The target is a Cyanovirin-N domain-containing protein from Mortierellaceae, possibly a single domain of it: MAGNFTSSCRNMKLIDGHILYAECRDFQGEWFQSTLDLDEHLGNDNGVFRWYDKNFSHSAEDVRLVDGGTIAAKLRRWSDQQWESSSVSLNNMITNNDGRLEFSEF

The starting binder is a nanobody of 116 residues: QVQLVESGGGLVQPGGRLRLSCAASGFTFSIYAMQWYRQSPGTERELVAAISSTGSGSDYGDSVKGRFTISRDNAKTTVYLEMNSLKPEDTATYYCSAFIKRRDYWGRGTQVTVSS

Each chain is numbered sequentially, without an antibody numbering scheme. All structures and outcomes here are computed, and no binding has been measured.

The nanobody sits across a short target helix and the neighbouring strands and loops. Its Ala33, Ala50 and Ser52 gather around the target's Trp78, with Ala50 also touching Ser79. Binder Leu47 rests on Asp80, while Tyr32 and Gln35 hydrogen-bond to the target's His58 and Gln81, respectively. In CDR3, Phe99 lies against the target's Ser59, Arg76 and Trp83, Lys101 and Arg102 meet His58, and Asp104 forms a salt bridge with Arg76.

## D104S

Which way does predicted affinity move with D104S? Downward from the starting design. Asp104 in CDR3 pairs its negative charge with the target's Arg76. Serine is shorter and neutral, and the variant has no reliable pose, which suggests that the salt bridge helps position the binder.

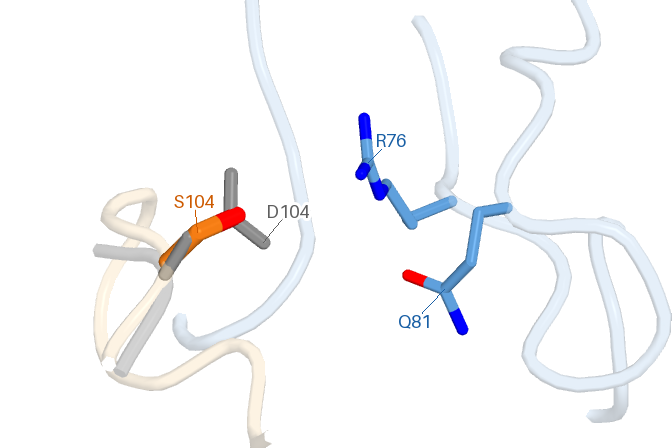
D104S near target Arg76 and Gln81, with the old side chain gray, the new one orange and target residues blue. Only one of the repeated predictions is pictured each time, with dashes for its possible hydrogen bonds; a bond that most other predictions lack is treated as absent in the text.

## D104T

Which is predicted to bind more tightly, the D104T variant or the starting design? The starting design, by a wide margin. Threonine also replaces the carboxylate facing the target's Arg76 with a hydroxyl, and again no dependable pose emerges. Its branched shape may be an added burden.

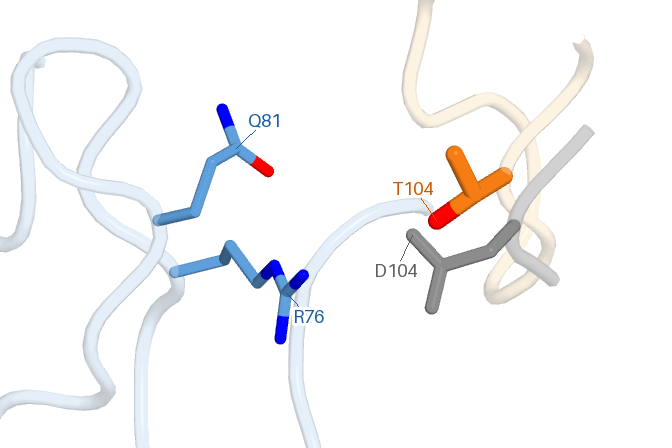
D104T with target Arg76 and Gln81.

## A33P

If A33P is introduced, is binding predicted to drop? No, it is predicted to rise, making this the best design so far. Like alanine, proline at this CDR1 position rests against the target's Trp78. Proline rings often stack well on aromatic ones, and a stiffer loop may also help.

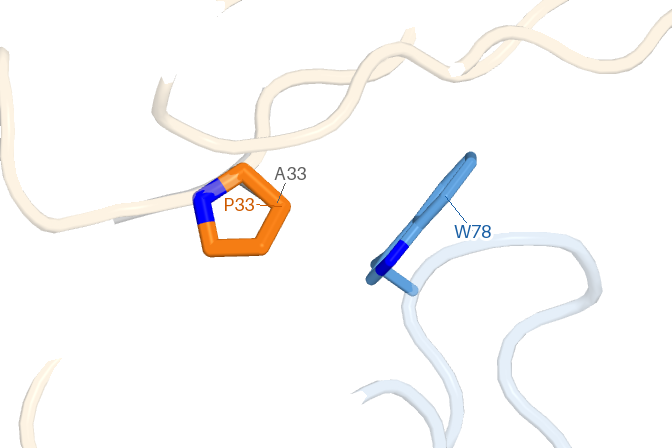
A33P with target Trp78.

## I51P

Should I prioritize I51P when choosing binders to make? No, predicted binding falls below that of the A33P design. Ile51 in CDR2 only grazes the target's Trp78, and proline makes no lasting contact, yet the whole pose shifts.

Binder Tyr32 trades its hydrogen bond to His58 for packing, joined there by Ile31. Binder Gln35 moves its packing from Gln81 to Trp78, and Leu47 leaves Asp80. Proline lacks a backbone NH and may distort the strand leading into the loop.

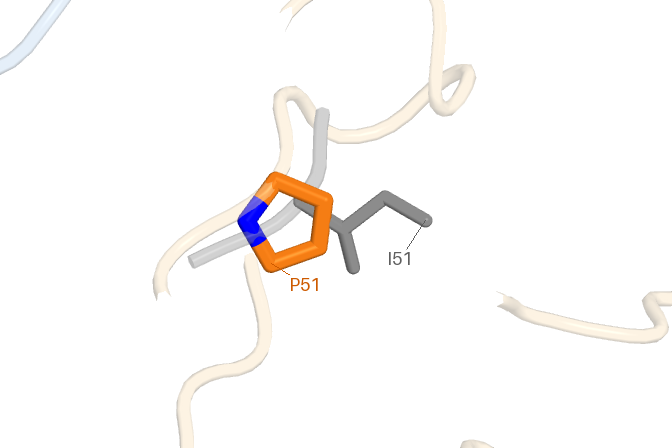
I51P, with the old binder laid onto the new pose.

## I31S

If built, would the I31S variant beat the best design so far? Probably not; it is predicted to fall short. Ile31 in CDR1 brushes the target's Asn55, whereas serine has no consistent partner. Binder Arg102 also stops packing against His58, so the larger side chain may support the interface indirectly.

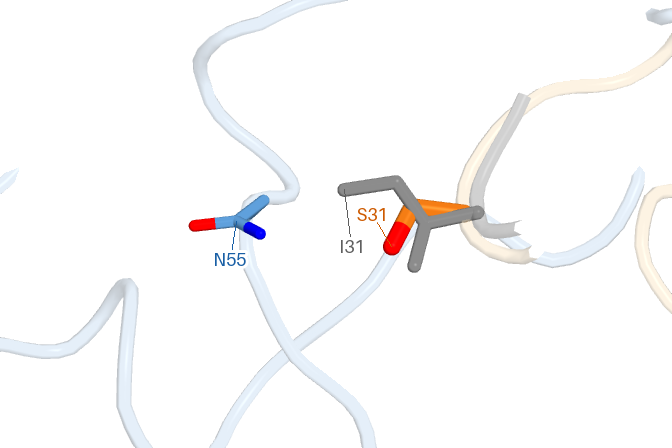
I31S with target Asn55.

## G57V

Is G57V likely to compromise the binder's hold? Yes, the predicted loss is large. Gly57 in CDR2 lies just within reach of the target's Trp78, and with valine the complex has no trustworthy pose. The loop may need glycine's backbone freedom or the space it leaves.

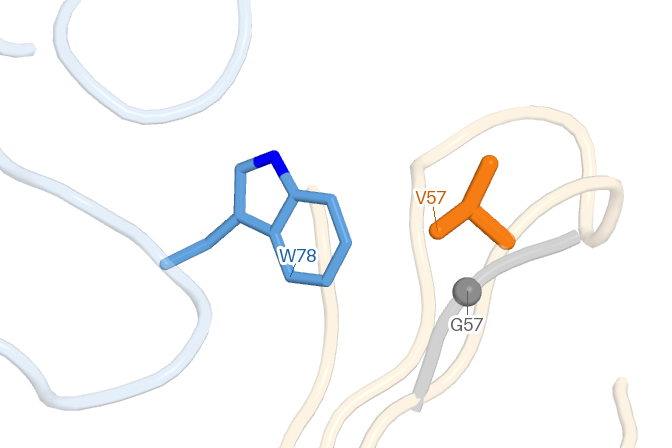
G57V with target Trp78.

## K101I

In which direction does K101I take predicted affinity? Upward, so it joins A33P in the best design so far. Both lysine and isoleucine at this CDR3 position lie against the target's His58. An uncharged, less flexible side chain plausibly suits the histidine ring better, although binder Arg102 loses its own packing there.

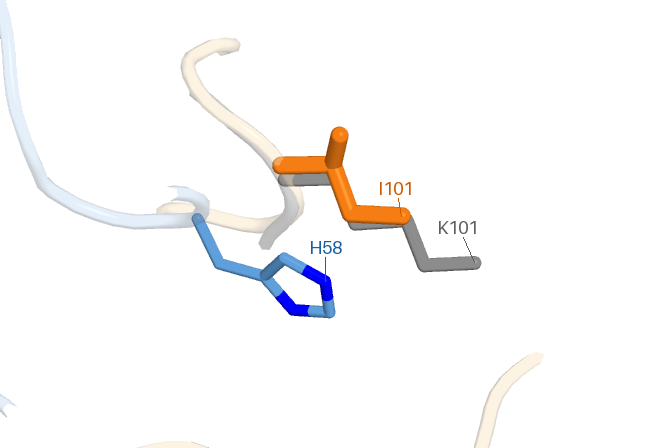
K101I with target His58.

## D104N

Between the D104N variant and the best design so far, which is expected to bind more tightly? The best design so far. Asparagine has nearly the shape of aspartate but no charge, and the salt bridge with the target's Arg76 fades to a glancing contact. Together with serine and threonine, this points to charge as what matters here.

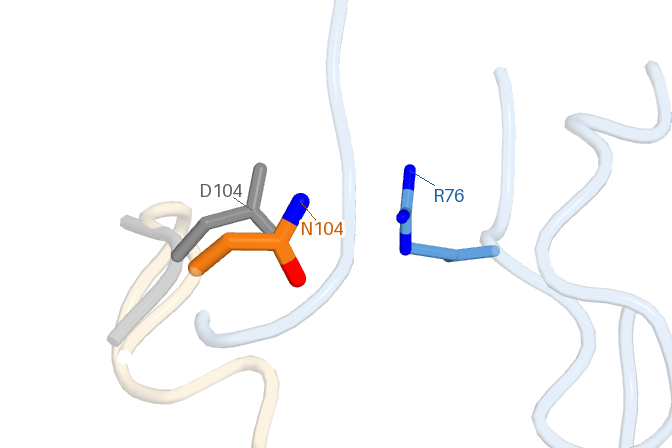
D104N with target Arg76.

## G57T

Suppose G57T is introduced: is binding predicted to drop? Yes, steeply. Threonine packs against the target's Trp78, which glycine only skims, and binder Gln35 picks up a hydrogen bond to Gln81. However, binder Asp59 comes away from the target's Ser79. The added contacts may come at the price of a strained CDR2.

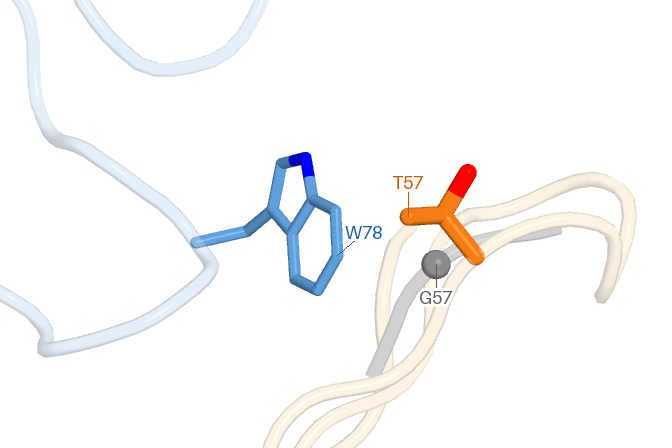
G57T with target Trp78.

## G57K

Does G57K deserve priority among binders to make? No, its predicted binding is weaker than that of the best design so far. Lysine also reaches the target's Trp78, and binder Asp59 again loses Ser79. The penalty is milder than with valine or threonine, perhaps because lysine does not branch next to the backbone.

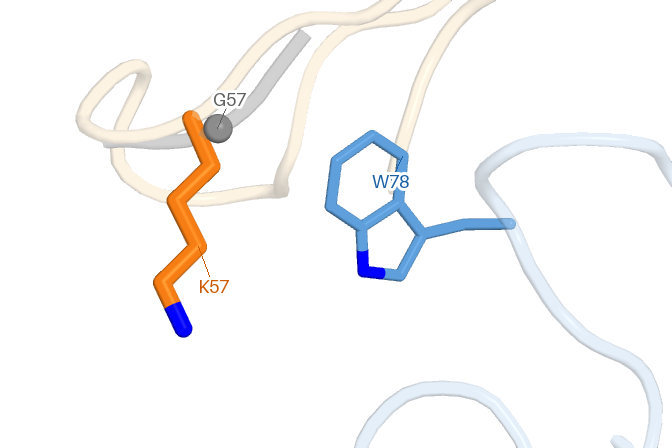
G57K with target Trp78.

## F99V

Would an F99V variant outdo the best design so far? Probably not; it is predicted to fall far short. The ring of Phe99 in CDR3 spans the target's Ser59, Arg76 and Trp83. Valine is hydrophobic too, but probably too small to cover that surface, and no convincing pose remains.

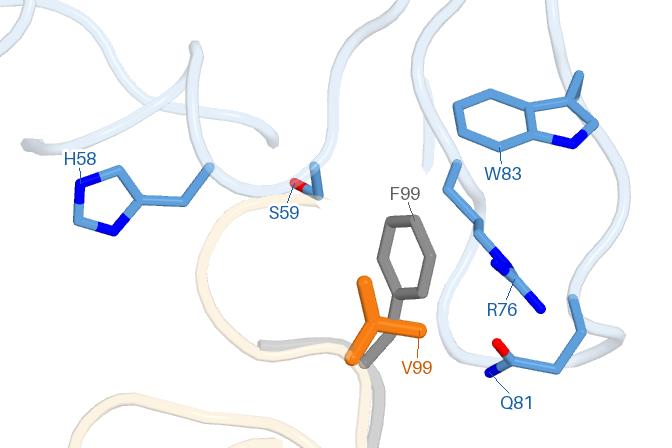
F99V with target His58, Ser59, Arg76, Gln81 and Trp83.

## A50L

Would A50L be likely to loosen the binder's grip? Yes, severely, according to the prediction. Ala50 in CDR2 tucks its methyl group against the target's Trp78 and Ser79. With leucine the binder cannot be placed with confidence, suggesting that there is little spare room.

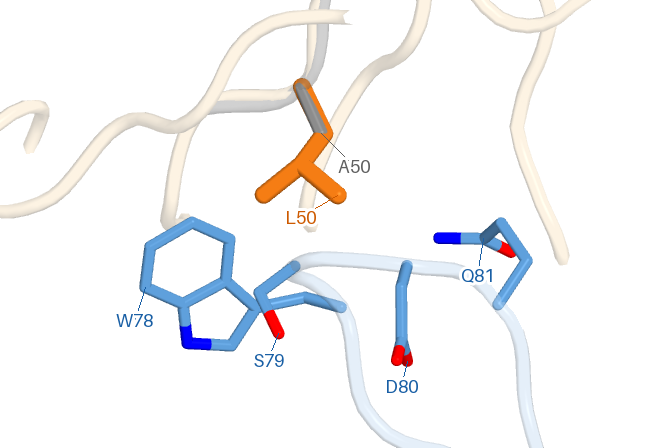
A50L laid onto the earlier design's pose, with target Trp78, Ser79, Asp80 and Gln81.

## S53K

Where does predicted affinity go with S53K? Up, and it is carried forward with A33P and K101I. The binder's Ser53 in CDR2 has no regular partner, but lysine's long, positively charged side chain forms a salt bridge with the target's Asp53. That pairing probably drives the gain, and binder Arg102 also recovers its packing against His58.

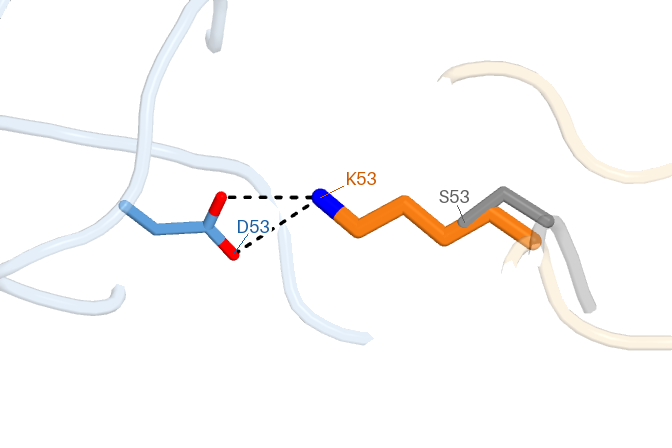
S53K with target Asp53.

## S58A

Which has the tighter predicted binding, the S58A variant or the best design so far? Neither; they look about equal, so serine stays. At this CDR2 position both side chains make only marginal contact with the target's Trp78, and the hydroxyl seems to add little.

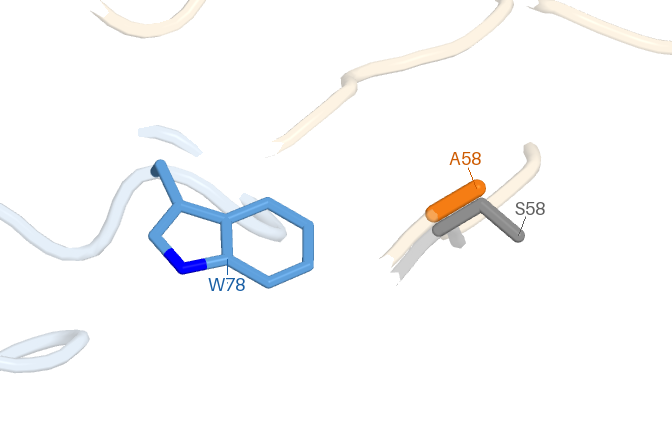
S58A with target Trp78.

## R102P

With R102P in place, is binding predicted to drop? Yes, sharply. Arg102 in CDR3 packs against the target's His58 and shares a backbone-to-backbone hydrogen bond with it. Proline keeps neither contact, and binder Phe99 loses the target's Ser59. Having no amide hydrogen and a constrained backbone, proline probably cannot maintain this pairing.

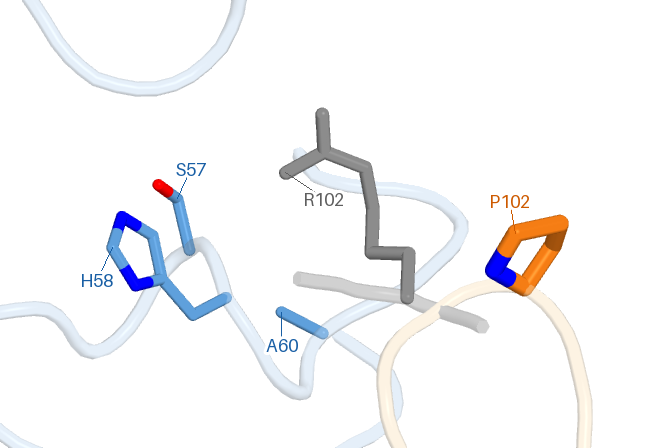
R102P with target Ser57, His58 and Ala60.

## P33V

Should P33V go on my shortlist? No, predicted binding falls far below that of the best design so far. Pro33 sits against the target's Trp78, while valine leaves the pose uncertain. Since alanine also fits here, valine's branched shape is a likelier problem than the loss of rigidity alone.

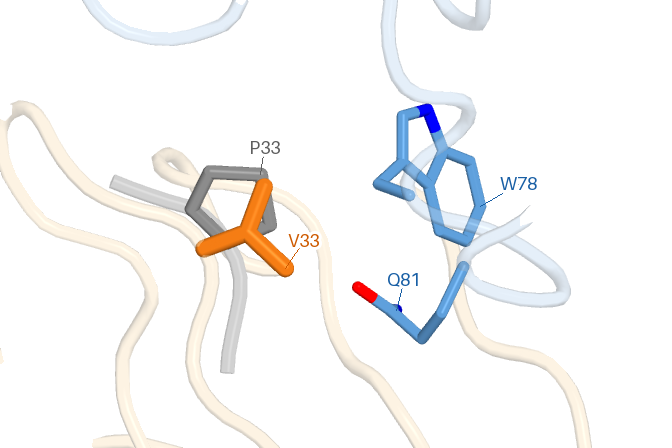
P33V with target Trp78 and Gln81.

## T54D

If made, would the T54D variant beat the best design so far? Probably not; they are predicted to be about even, and threonine is kept. Neither residue at this CDR2 position has a persistent contact with the target, which may be why the added charge matters little.

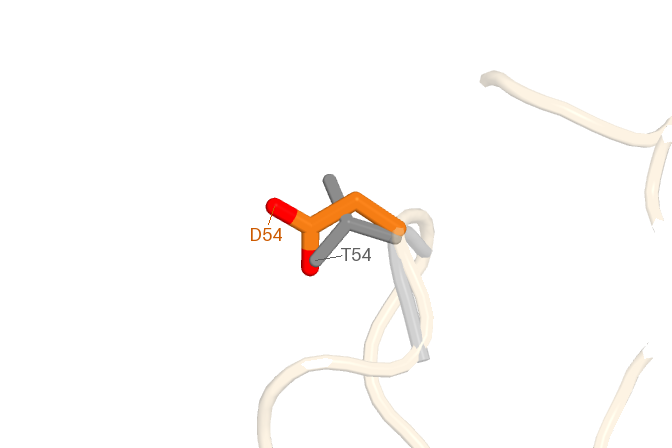
Close-up of T54D in the binder.

## A50Y

Is A50Y likely to weaken the hold on the target? Yes, the modelled loss is large. Tyrosine puts a bulky ring where alanine fits against the target's Trp78 and Ser79, and no credible pose results. As with leucine, crowding is the likely cause.

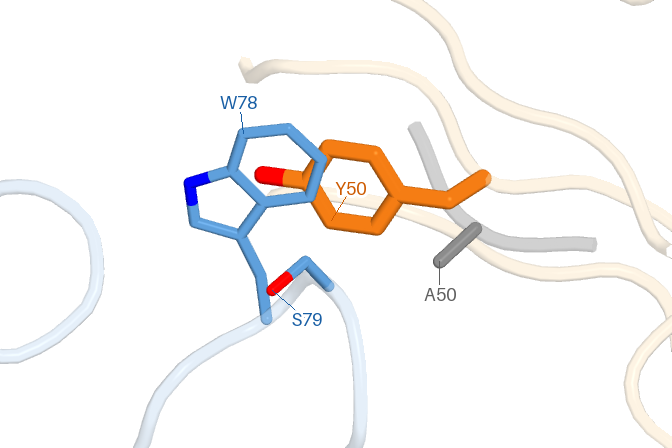
A50Y with target Trp78 and Ser79.

## The overall best design

The best design combines A33P, K101I and S53K. It has a confidently modelled interface and is predicted to bind far better than the starting nanobody.

Its sequence is: QVQLVESGGGLVQPGGRLRLSCAASGFTFSIYPMQWYRQSPGTERELVAAISKTGSGSDYGDSVKGRFTISRDNAKTTVYLEMNSLKPEDTATYYCSAFIIRRDYWGRGTQVTVSS

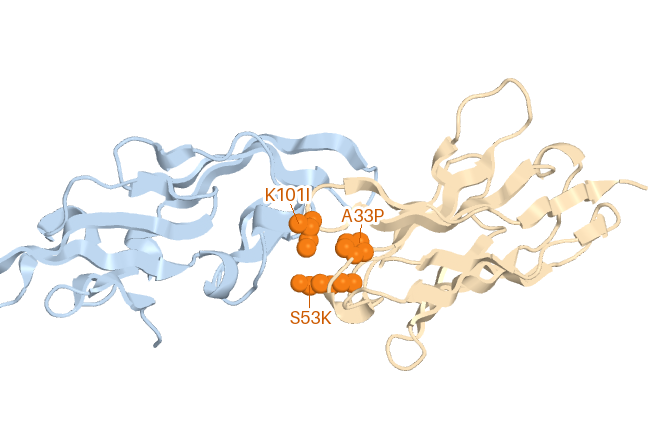
The final complex, with the target pale blue, the binder pale orange and side chains that differ from the start as orange spheres.

## What this target wants

Around the target's Trp78, the predictions favor compact binder residues: proline at 33, alanine at 50 and glycine at 57. Against its Ser59, Arg76 and Trp83, they favor the broad aromatic ring of Phe99. At its His58, they favor nonpolar Ile101 and the backbone hydrogen bond of Arg102. They also favor complementary charges, with binder Asp104 facing Arg76 and binder Lys53 facing the target's Asp53.

Binder positions 54 and 58 tolerate the substitutions tried. The changes to avoid, on these predictions, are added bulk at 50 or 57, valine at 33 or 99, serine at 31, a neutral residue at 104, and proline at 51 or 102.